A minibinder against an HK97 gp10 family phage protein

The starting design was a 63-residue minibinder that met its target, an HK97 gp10 family phage protein, with one strand and two helices. The strand paired with a target strand, while the helices covered a largely nonpolar surface. All structures and binding effects here came from computation, and experiments might show otherwise.

Target sequence: MSKPTDTAQFLEDLNGGAFISQIGHALSEVAAGVVDHGKAGKLVITLDITQIGESSQVKINHKLDYKVPTKRGTRSENTRLDTPMHVGTGGSITMFPEKHDQLFSREEAPISPRT

Starting binder sequence: DRLIIELTPELIQAVVDETFAAGGDLDDVRDALLAIIYAKVSAFLRQYYRDFHRRNGRPPPNN

Structure prediction before any mutation:
Amino acid sequence: MSKPTDTAQFLEDLNGGAFISQIGHALSEVAAGVVDHGKAGKLVITLDITQIGESSQVKINHKLDYKVPTKRGTRSENTRLDTPMHVGTGGSITMFPEKHDQLFSREEAPISPRT
Amino acid sequence: DRLIIELTPELIQAVVDETFAAGGDLDDVRDALLAIIYAKVSAFLRQYYRDFHRRNGRPPPNN
Repeated sequence: MSKPTDTAQFLEDLNGGAFISQIGHALSEVAAGVVDHGKAGKLVITLDITQIGESSQVKINHKLDYKVPTKRGTRSENTRLDTPMHVGTGGSITMFPEKHDQLFSREEAPISPRT
Repeated sequence: DRLIIELTPELIQAVVDETFAAGGDLDDVRDALLAIIYAKVSAFLRQYYRDFHRRNGRPPPNN
């Protein structure tokens, strides 16, 4: 079984799950605005991935902007945050280096000391 | 690399209308809009992963 990037898990890892949770909430609010106020809202998601140096580590800048219809007009919300992640050899982008440790300790420590 | 996903008022309205016509509710609307987001993010991550490995001198994996 291959281990490609799990998009749902990727989004769950952003800001400890708060990013995707806020997206879900925002989608519910803009949809309800059509029913409650006869006006559709708007939602914009921006993801920006930057490699950190020449390593497998990347920085995910994630931004959510949305507008919700209200009885007074519209309400606008926005968030922006960075989450560090790692690009794995199996096609994954995850919070931690890829686990390949059934033959070693879970700490990934080398067997012989280096310092 | 940047991905911008815009769910316009027109798109949101269309999904609400189609969902309610099919007997769905606001939860079904949210799920449909979320599915659009997942599809776009998935394609973006796949492309970024390929570019990342190419840039770092590794051949792209065969999926």

The first step combined the binder mutations p.Leu7Pro and p.Phe44Glu. Leu7 had held target Leu43 through side chain and backbone, and Phe44 had touched target Ile49. Computed binding was about level, so the start remained the baseline, the best design so far. Proline, lacking an amide hydrogen, lost the backbone hydrogen bond, and glutamate found no lasting partner, leaving the tolerance unexplained.

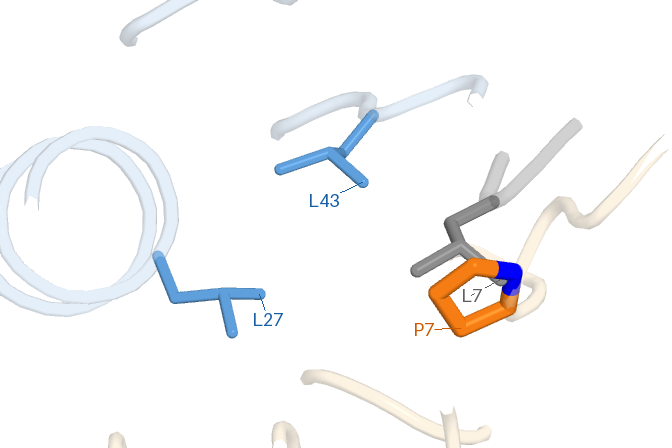
Binder p.Leu7Pro near target Leu27 and Leu43, with the old side chain gray, the new one orange and target residues blue. Dashes in these pictures mark polar contacts in a single prediction; the text counts only contacts that most of the models share.

Next, p.Thr8Gln changed a loop residue that grazed target Gly41. Predicted binding hardly moved. Glutamine only brushed target Gly41 and Lys42, suggesting a peripheral position.

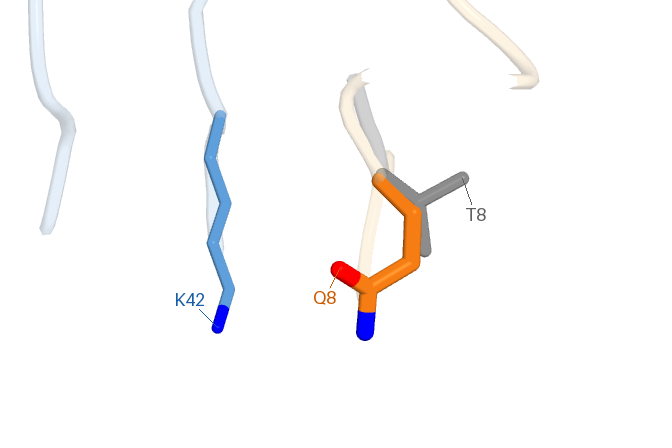
Binder p.Thr8Gln beside target Lys42.

Then came p.Leu3Phe, where the strand rested on target Leu47, and p.Phe20Tyr, where the first helix met target Val35. The pair was computed to be neutral. Phe3 lost the packing but kept its backbone hydrogen bond, and Tyr20 still reached Val35, perhaps preserving enough of the fit.

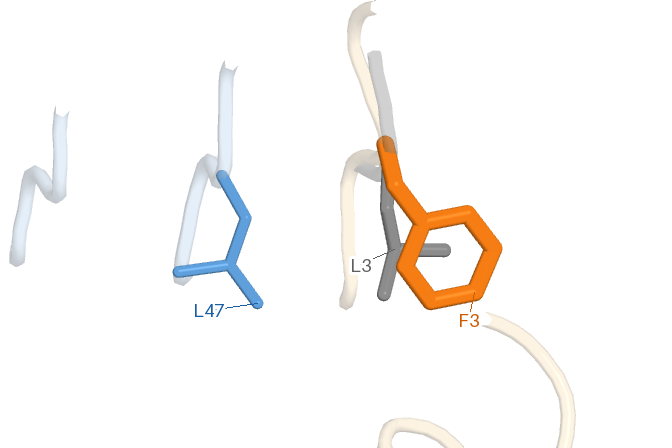
Binder p.Leu3Phe beside target Leu47.

In the second helix, p.Leu34Val accompanied p.Tyr49Arg. Leu34 had lain against target Leu27, while Tyr49 had touched target Val87 and hydrogen-bonded to the backbone of Thr89 and Gly91. This was a far better predicted binder, and both mutations entered the baseline. Val34 hardly reached Leu27, while Arg49 lay against target Pro4 and Gly91 and bonded to the Gly90 backbone. Long, flexible arginine may have bridged the target's amino terminus and this loop, though neither mutation was tested alone.

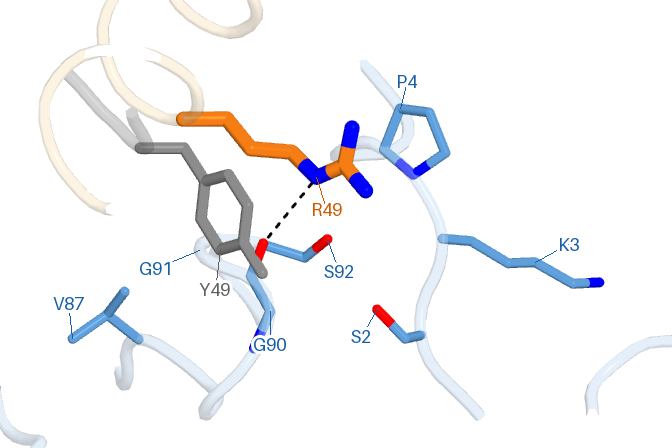
Binder p.Tyr49Arg among target Pro4, Val87, Gly90 and Gly91.

Along the same helix, p.Ser42Glu and p.Tyr48Phe replaced a serine hydrogen-bonded to target Thr7 and a tyrosine against target Ile49 and Ile93. Computed binding held steady. Glu42 touched Thr7 without the bond, and Phe48 kept both isoleucines and added target Val87, so neither hydroxyl seemed essential.

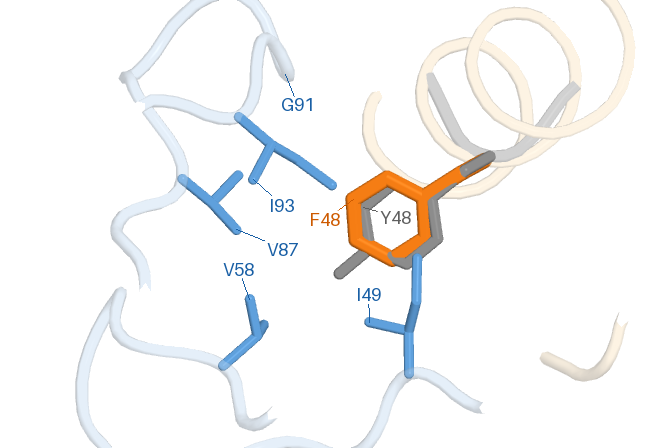
Binder p.Tyr48Phe with target Ile49, Val87 and Ile93.

On the strand, p.Arg2Lys and p.Glu6Arg altered residues salt-bridged to target Asp48 and Lys42, respectively. The variant was a comparable predicted binder. Both bridges vanished, but Lys2 still touched target Thr46 and Asp48, and Arg6 target Val44. The charge pairs apparently mattered little, as often happens where water competes for them.

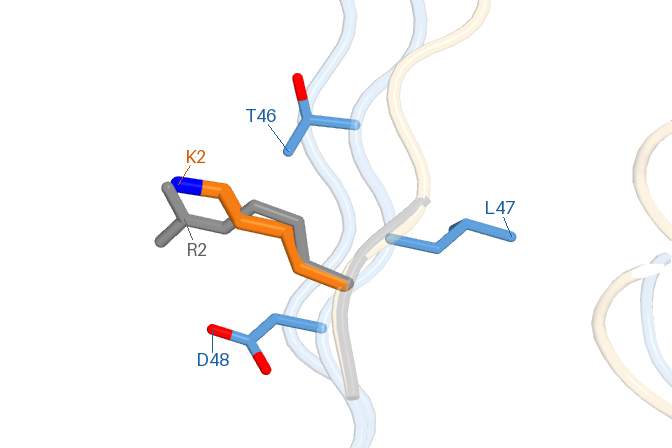
Binder p.Arg2Lys across from target Thr46 and Asp48.

The next step joined p.Val41Trp and p.Leu45Trp in the second helix. Val41 had nestled among target Thr7, Phe10, Leu11 and Leu47, and Leu45 against target Thr5, Thr7 and Phe10. Computed binding went down. Trp41 added target Ile45, and Trp45 added target Leu47, Ile49 and Ile93, but binder Leu3, Ile12 and Val16 lost contacts. The large rings may have pushed the binder out of position.

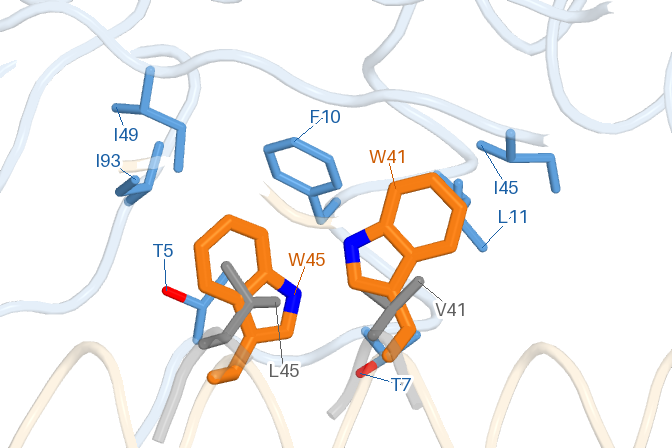
Binder p.Val41Trp and p.Leu45Trp among target Thr7, Phe10, Leu11 and Ile49.

A single mutation, p.Val41Tyr, replaced that same valine beside target Phe10 and Leu11. It was computed to be unfavorable. Tyrosine hydrogen-bonded to target His62 but left Thr7, and binder Leu3 slipped off target Leu47. A new bond probably could not offset the crowding.

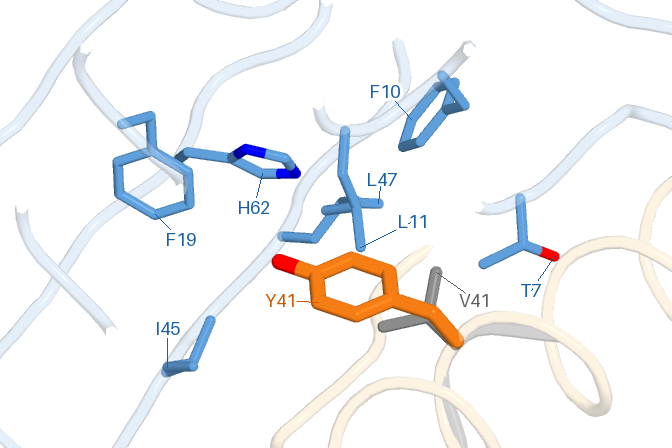
Binder p.Val41Tyr with target Phe10, Leu11, Leu47 and His62.

With p.Leu45Phe, the leucine over target Thr5, Thr7 and Phe10 changed alone. The result was a poorer predicted binder. The ring traded Thr7 for target Ile49 and Ile93, while binder Val16 and Leu26 lost distant contacts. As with tryptophan, local bulk seemed to disturb the wider fit.

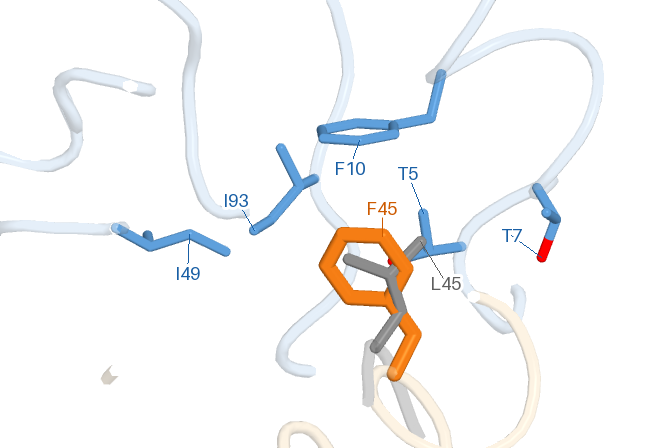
Binder p.Leu45Phe with target Thr5, Phe10, Ile49 and Ile93.

Farther along the helix, p.Phe52Asp replaced a ring spread over target Val87 and residues Thr89 to Gly91. Computed binding fell. Aspartate made no stable contact, and neighboring binder His53 lost its hold on target Gly90. A short, charged side chain presumably could not cover this glycine-rich surface as a flat ring did.

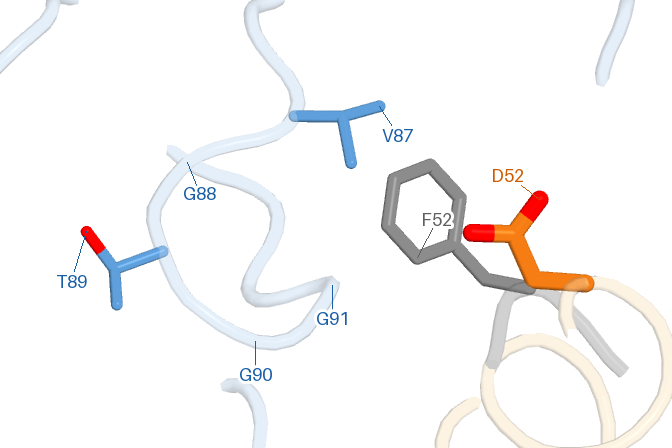
Binder p.Phe52Asp over target Val87 through Gly91.

The following step paired p.Ile12Met with p.Val34Thr. Ile12, in the first helix, had touched target Val30, Ala31 and Ala40, while binder Val34 had skimmed target Leu27. Together they were computed to be unfavorable. Methionine retained only Val30, and threonine stayed at the edge of Leu27. Either the loss of branched packing or a hydroxyl near a nonpolar patch could have been responsible.

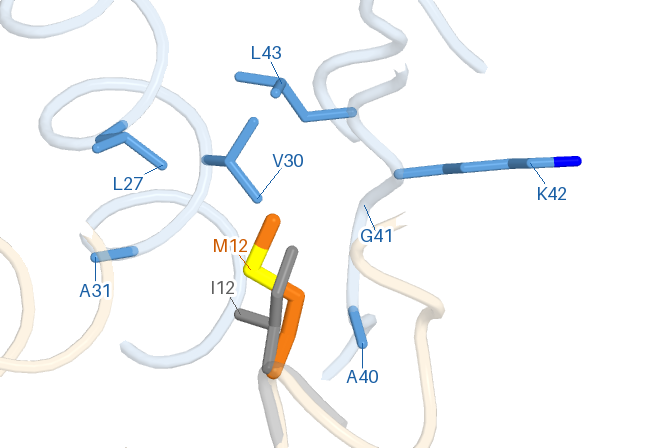
Binder p.Ile12Met near target Val30, Ala31 and Ala40.

Around the strand's junction with the first helix came p.Glu6Trp and p.Pro9Trp. Glu6 had engaged target Lys42 and Val44, and Pro9 target Ala40 through Lys42. Computed binding went down sharply. Trp6 kept only Val44, and Trp9 only Ala40. Since losing the salt bridge had been tolerated earlier, suspicion fell on replacing the compact proline, though this pair could not prove it.

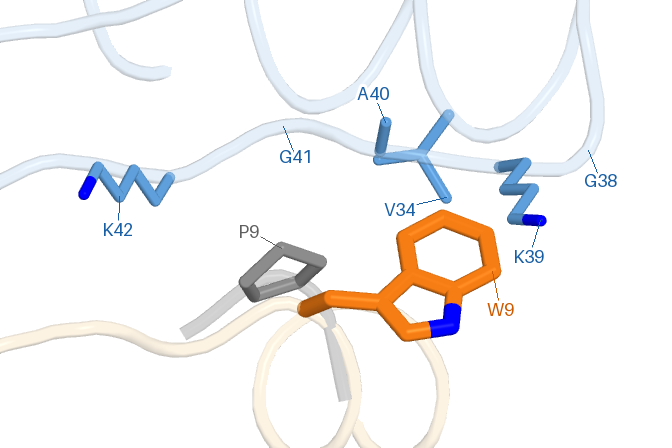
Binder p.Pro9Trp beside target Ala40, Gly41 and Lys42.

Next were p.Leu7Tyr, at the strand's contact with target Leu43, and p.Tyr48Asn, at the ring against target Ile49 and Ile93. They made a poorer predicted binder. Tyr7 kept its pairing and added target Leu27, whereas Asn48 lost Ile93. Reduced nonpolar coverage at 48 or added bulk at 7 might explain the decline.

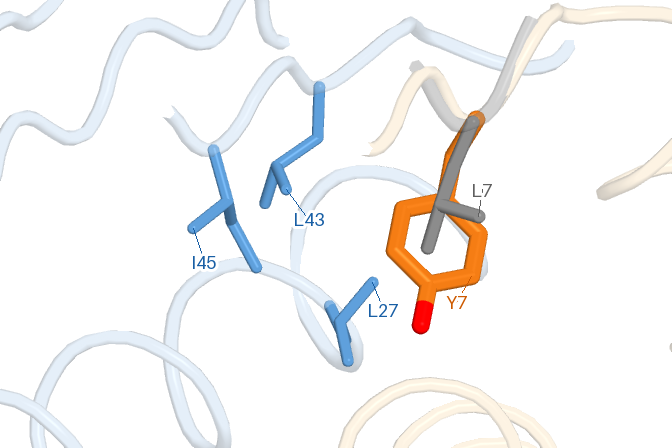
Binder p.Leu7Tyr among target Leu27, Leu43 and Ile45.

In the first helix, p.Val16Ile lengthened a residue touching target Val34. Computed binding went up, and the mutation joined the baseline. Isoleucine reached target Ala31 and Val35 as well as Val34, although binder Ile12 shifted its contacts. One extra carbon likely filled spare room against the target helix.

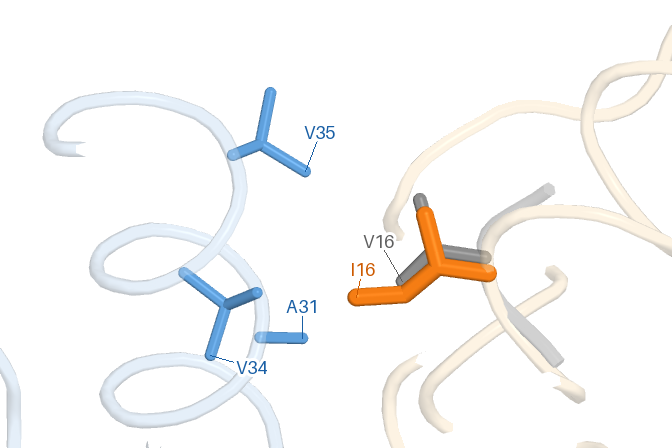
Binder p.Val16Ile against target Ala31, Val34 and Val35.

Then p.Ser42Glu returned alone, replacing the serine bonded to target Thr7. It was computed to be neutral and was not kept. Glutamate again touched Thr7 without a hydrogen bond, suggesting that the bond was dispensable.

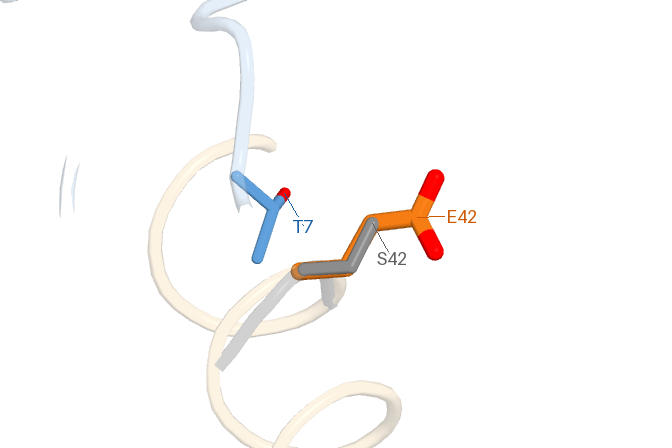
Binder p.Ser42Glu beside target Thr7.

Another step combined p.Pro9Ser and p.Tyr48Leu. The proline had rested on target Ala40 and Lys42, the tyrosine on target Ile49 and Ile93. The variant was a far poorer predicted binder. Ser9 gained a backbone hydrogen bond with target Gly41 but lost Lys42, and Leu48 scarcely reached either isoleucine. Proline's rigidity, the ring's reach, or both probably mattered.

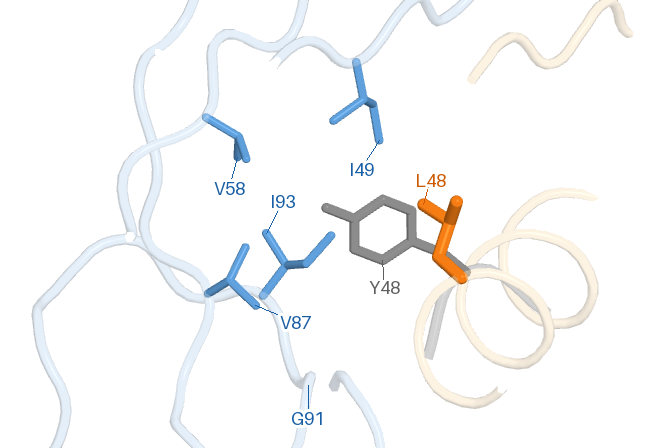
Binder p.Tyr48Leu near target Ile49 and Ile93.

The mutations p.Leu26Phe and p.Arg58Lys changed a second-helix leucine on target Ala31 and Ala32 and a loop arginine bonded to the target Thr89 backbone. Computed binding stayed much the same. Phe26 added target Val35 and Lys58 kept the bond, so both appeared to fill their predecessors' roles.

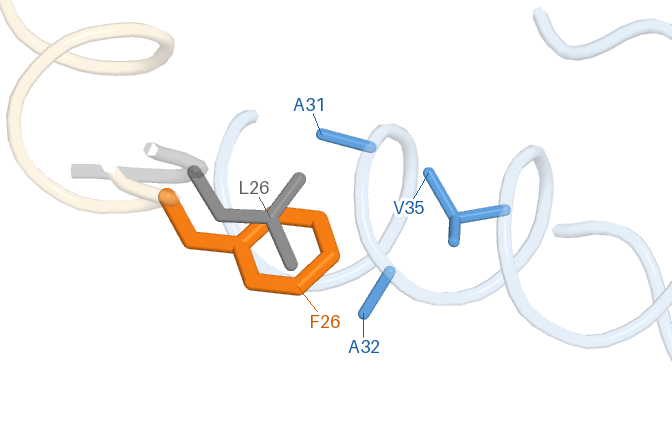
Binder p.Leu26Phe against target Ala31, Ala32 and Val35.

Then p.Asp1Ser was paired with p.Ser42Glu. Asp1 had made a backbone hydrogen bond with target Ile49, and Ser42 its bond to target Thr7. The combination was computed to be favorable, and both entered the baseline. Ser1 kept the backbone bond, and Glu42 simply touched Thr7, so the contacts did not explain the gain. Because p.Ser42Glu alone had been neutral, p.Asp1Ser probably contributed, perhaps by removing a negative charge near target Asp48.

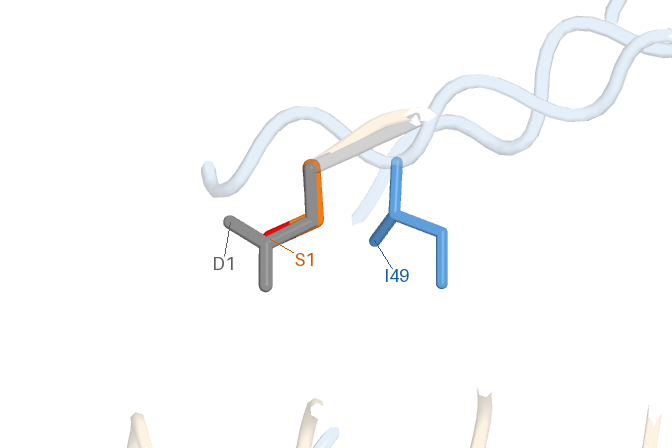
Binder p.Asp1Ser beside target Ile49.

The pair p.Leu7Val and p.Leu33Ala shortened a strand leucine on target Leu43 and a second-helix leucine on target Leu27. Predicted binding was essentially unchanged, and the baseline stood. Both smaller residues kept their partners, and Val7 its backbone bond, suggesting that neither site needed leucine's full length.

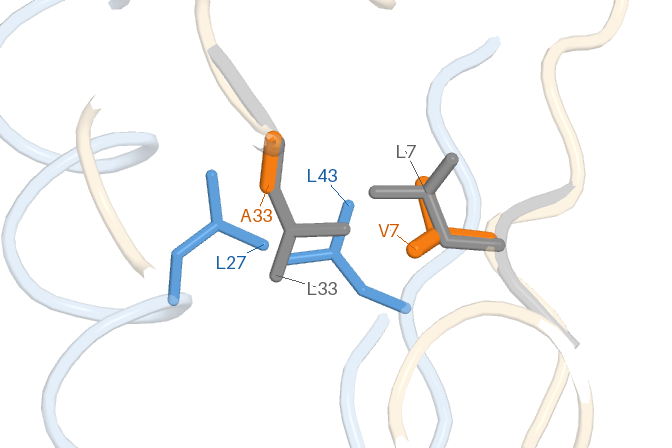
Binder p.Leu7Val and p.Leu33Ala with target Leu27 and Leu43.

The best design overall, a far better predicted binder than the start, carried p.Asp1Ser, p.Val16Ile, p.Leu34Val, p.Ser42Glu and p.Tyr49Arg, and its interface was modelled with confidence.

Final binder sequence: SRLIIELTPELIQAVIDETFAAGGDLDDVRDALVAIIYAKVEAFLRQYRRDFHRRNGRPPPNN

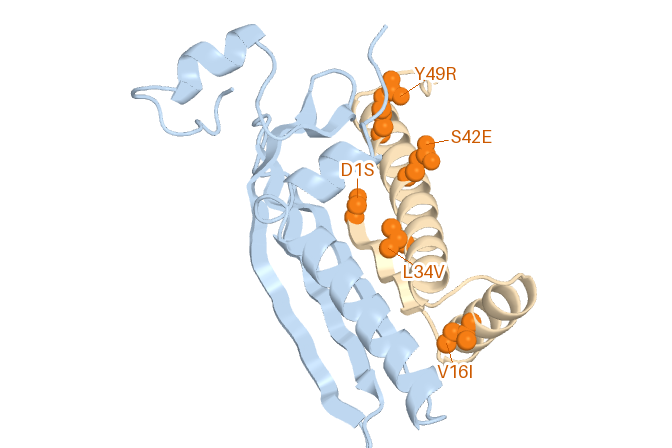
The final complex, with the target pale blue, the binder pale orange and side chains that differ from the start as orange spheres.

The predictions favored a binder whose residues 1, 3, 5 and 7 paired by backbone with target Ile49, Leu47, Ile45 and Leu43, supported by nonpolar side chains of the appropriate size. On the binder, that meant isoleucine at 16, compact valine and leucine at 41 and 45, and phenylalanine at 52. With less certainty, because the evidence came from paired mutations, they favored serine at 1, proline at 9, isoleucine at 12, an aromatic ring at 48, and arginine at 49 alongside valine at 34. The strand's salt bridges seemed optional. The predictions argued against aspartate at 52 and against aromatic bulk at 41 or 45, where new local contacts came with losses elsewhere in the interface.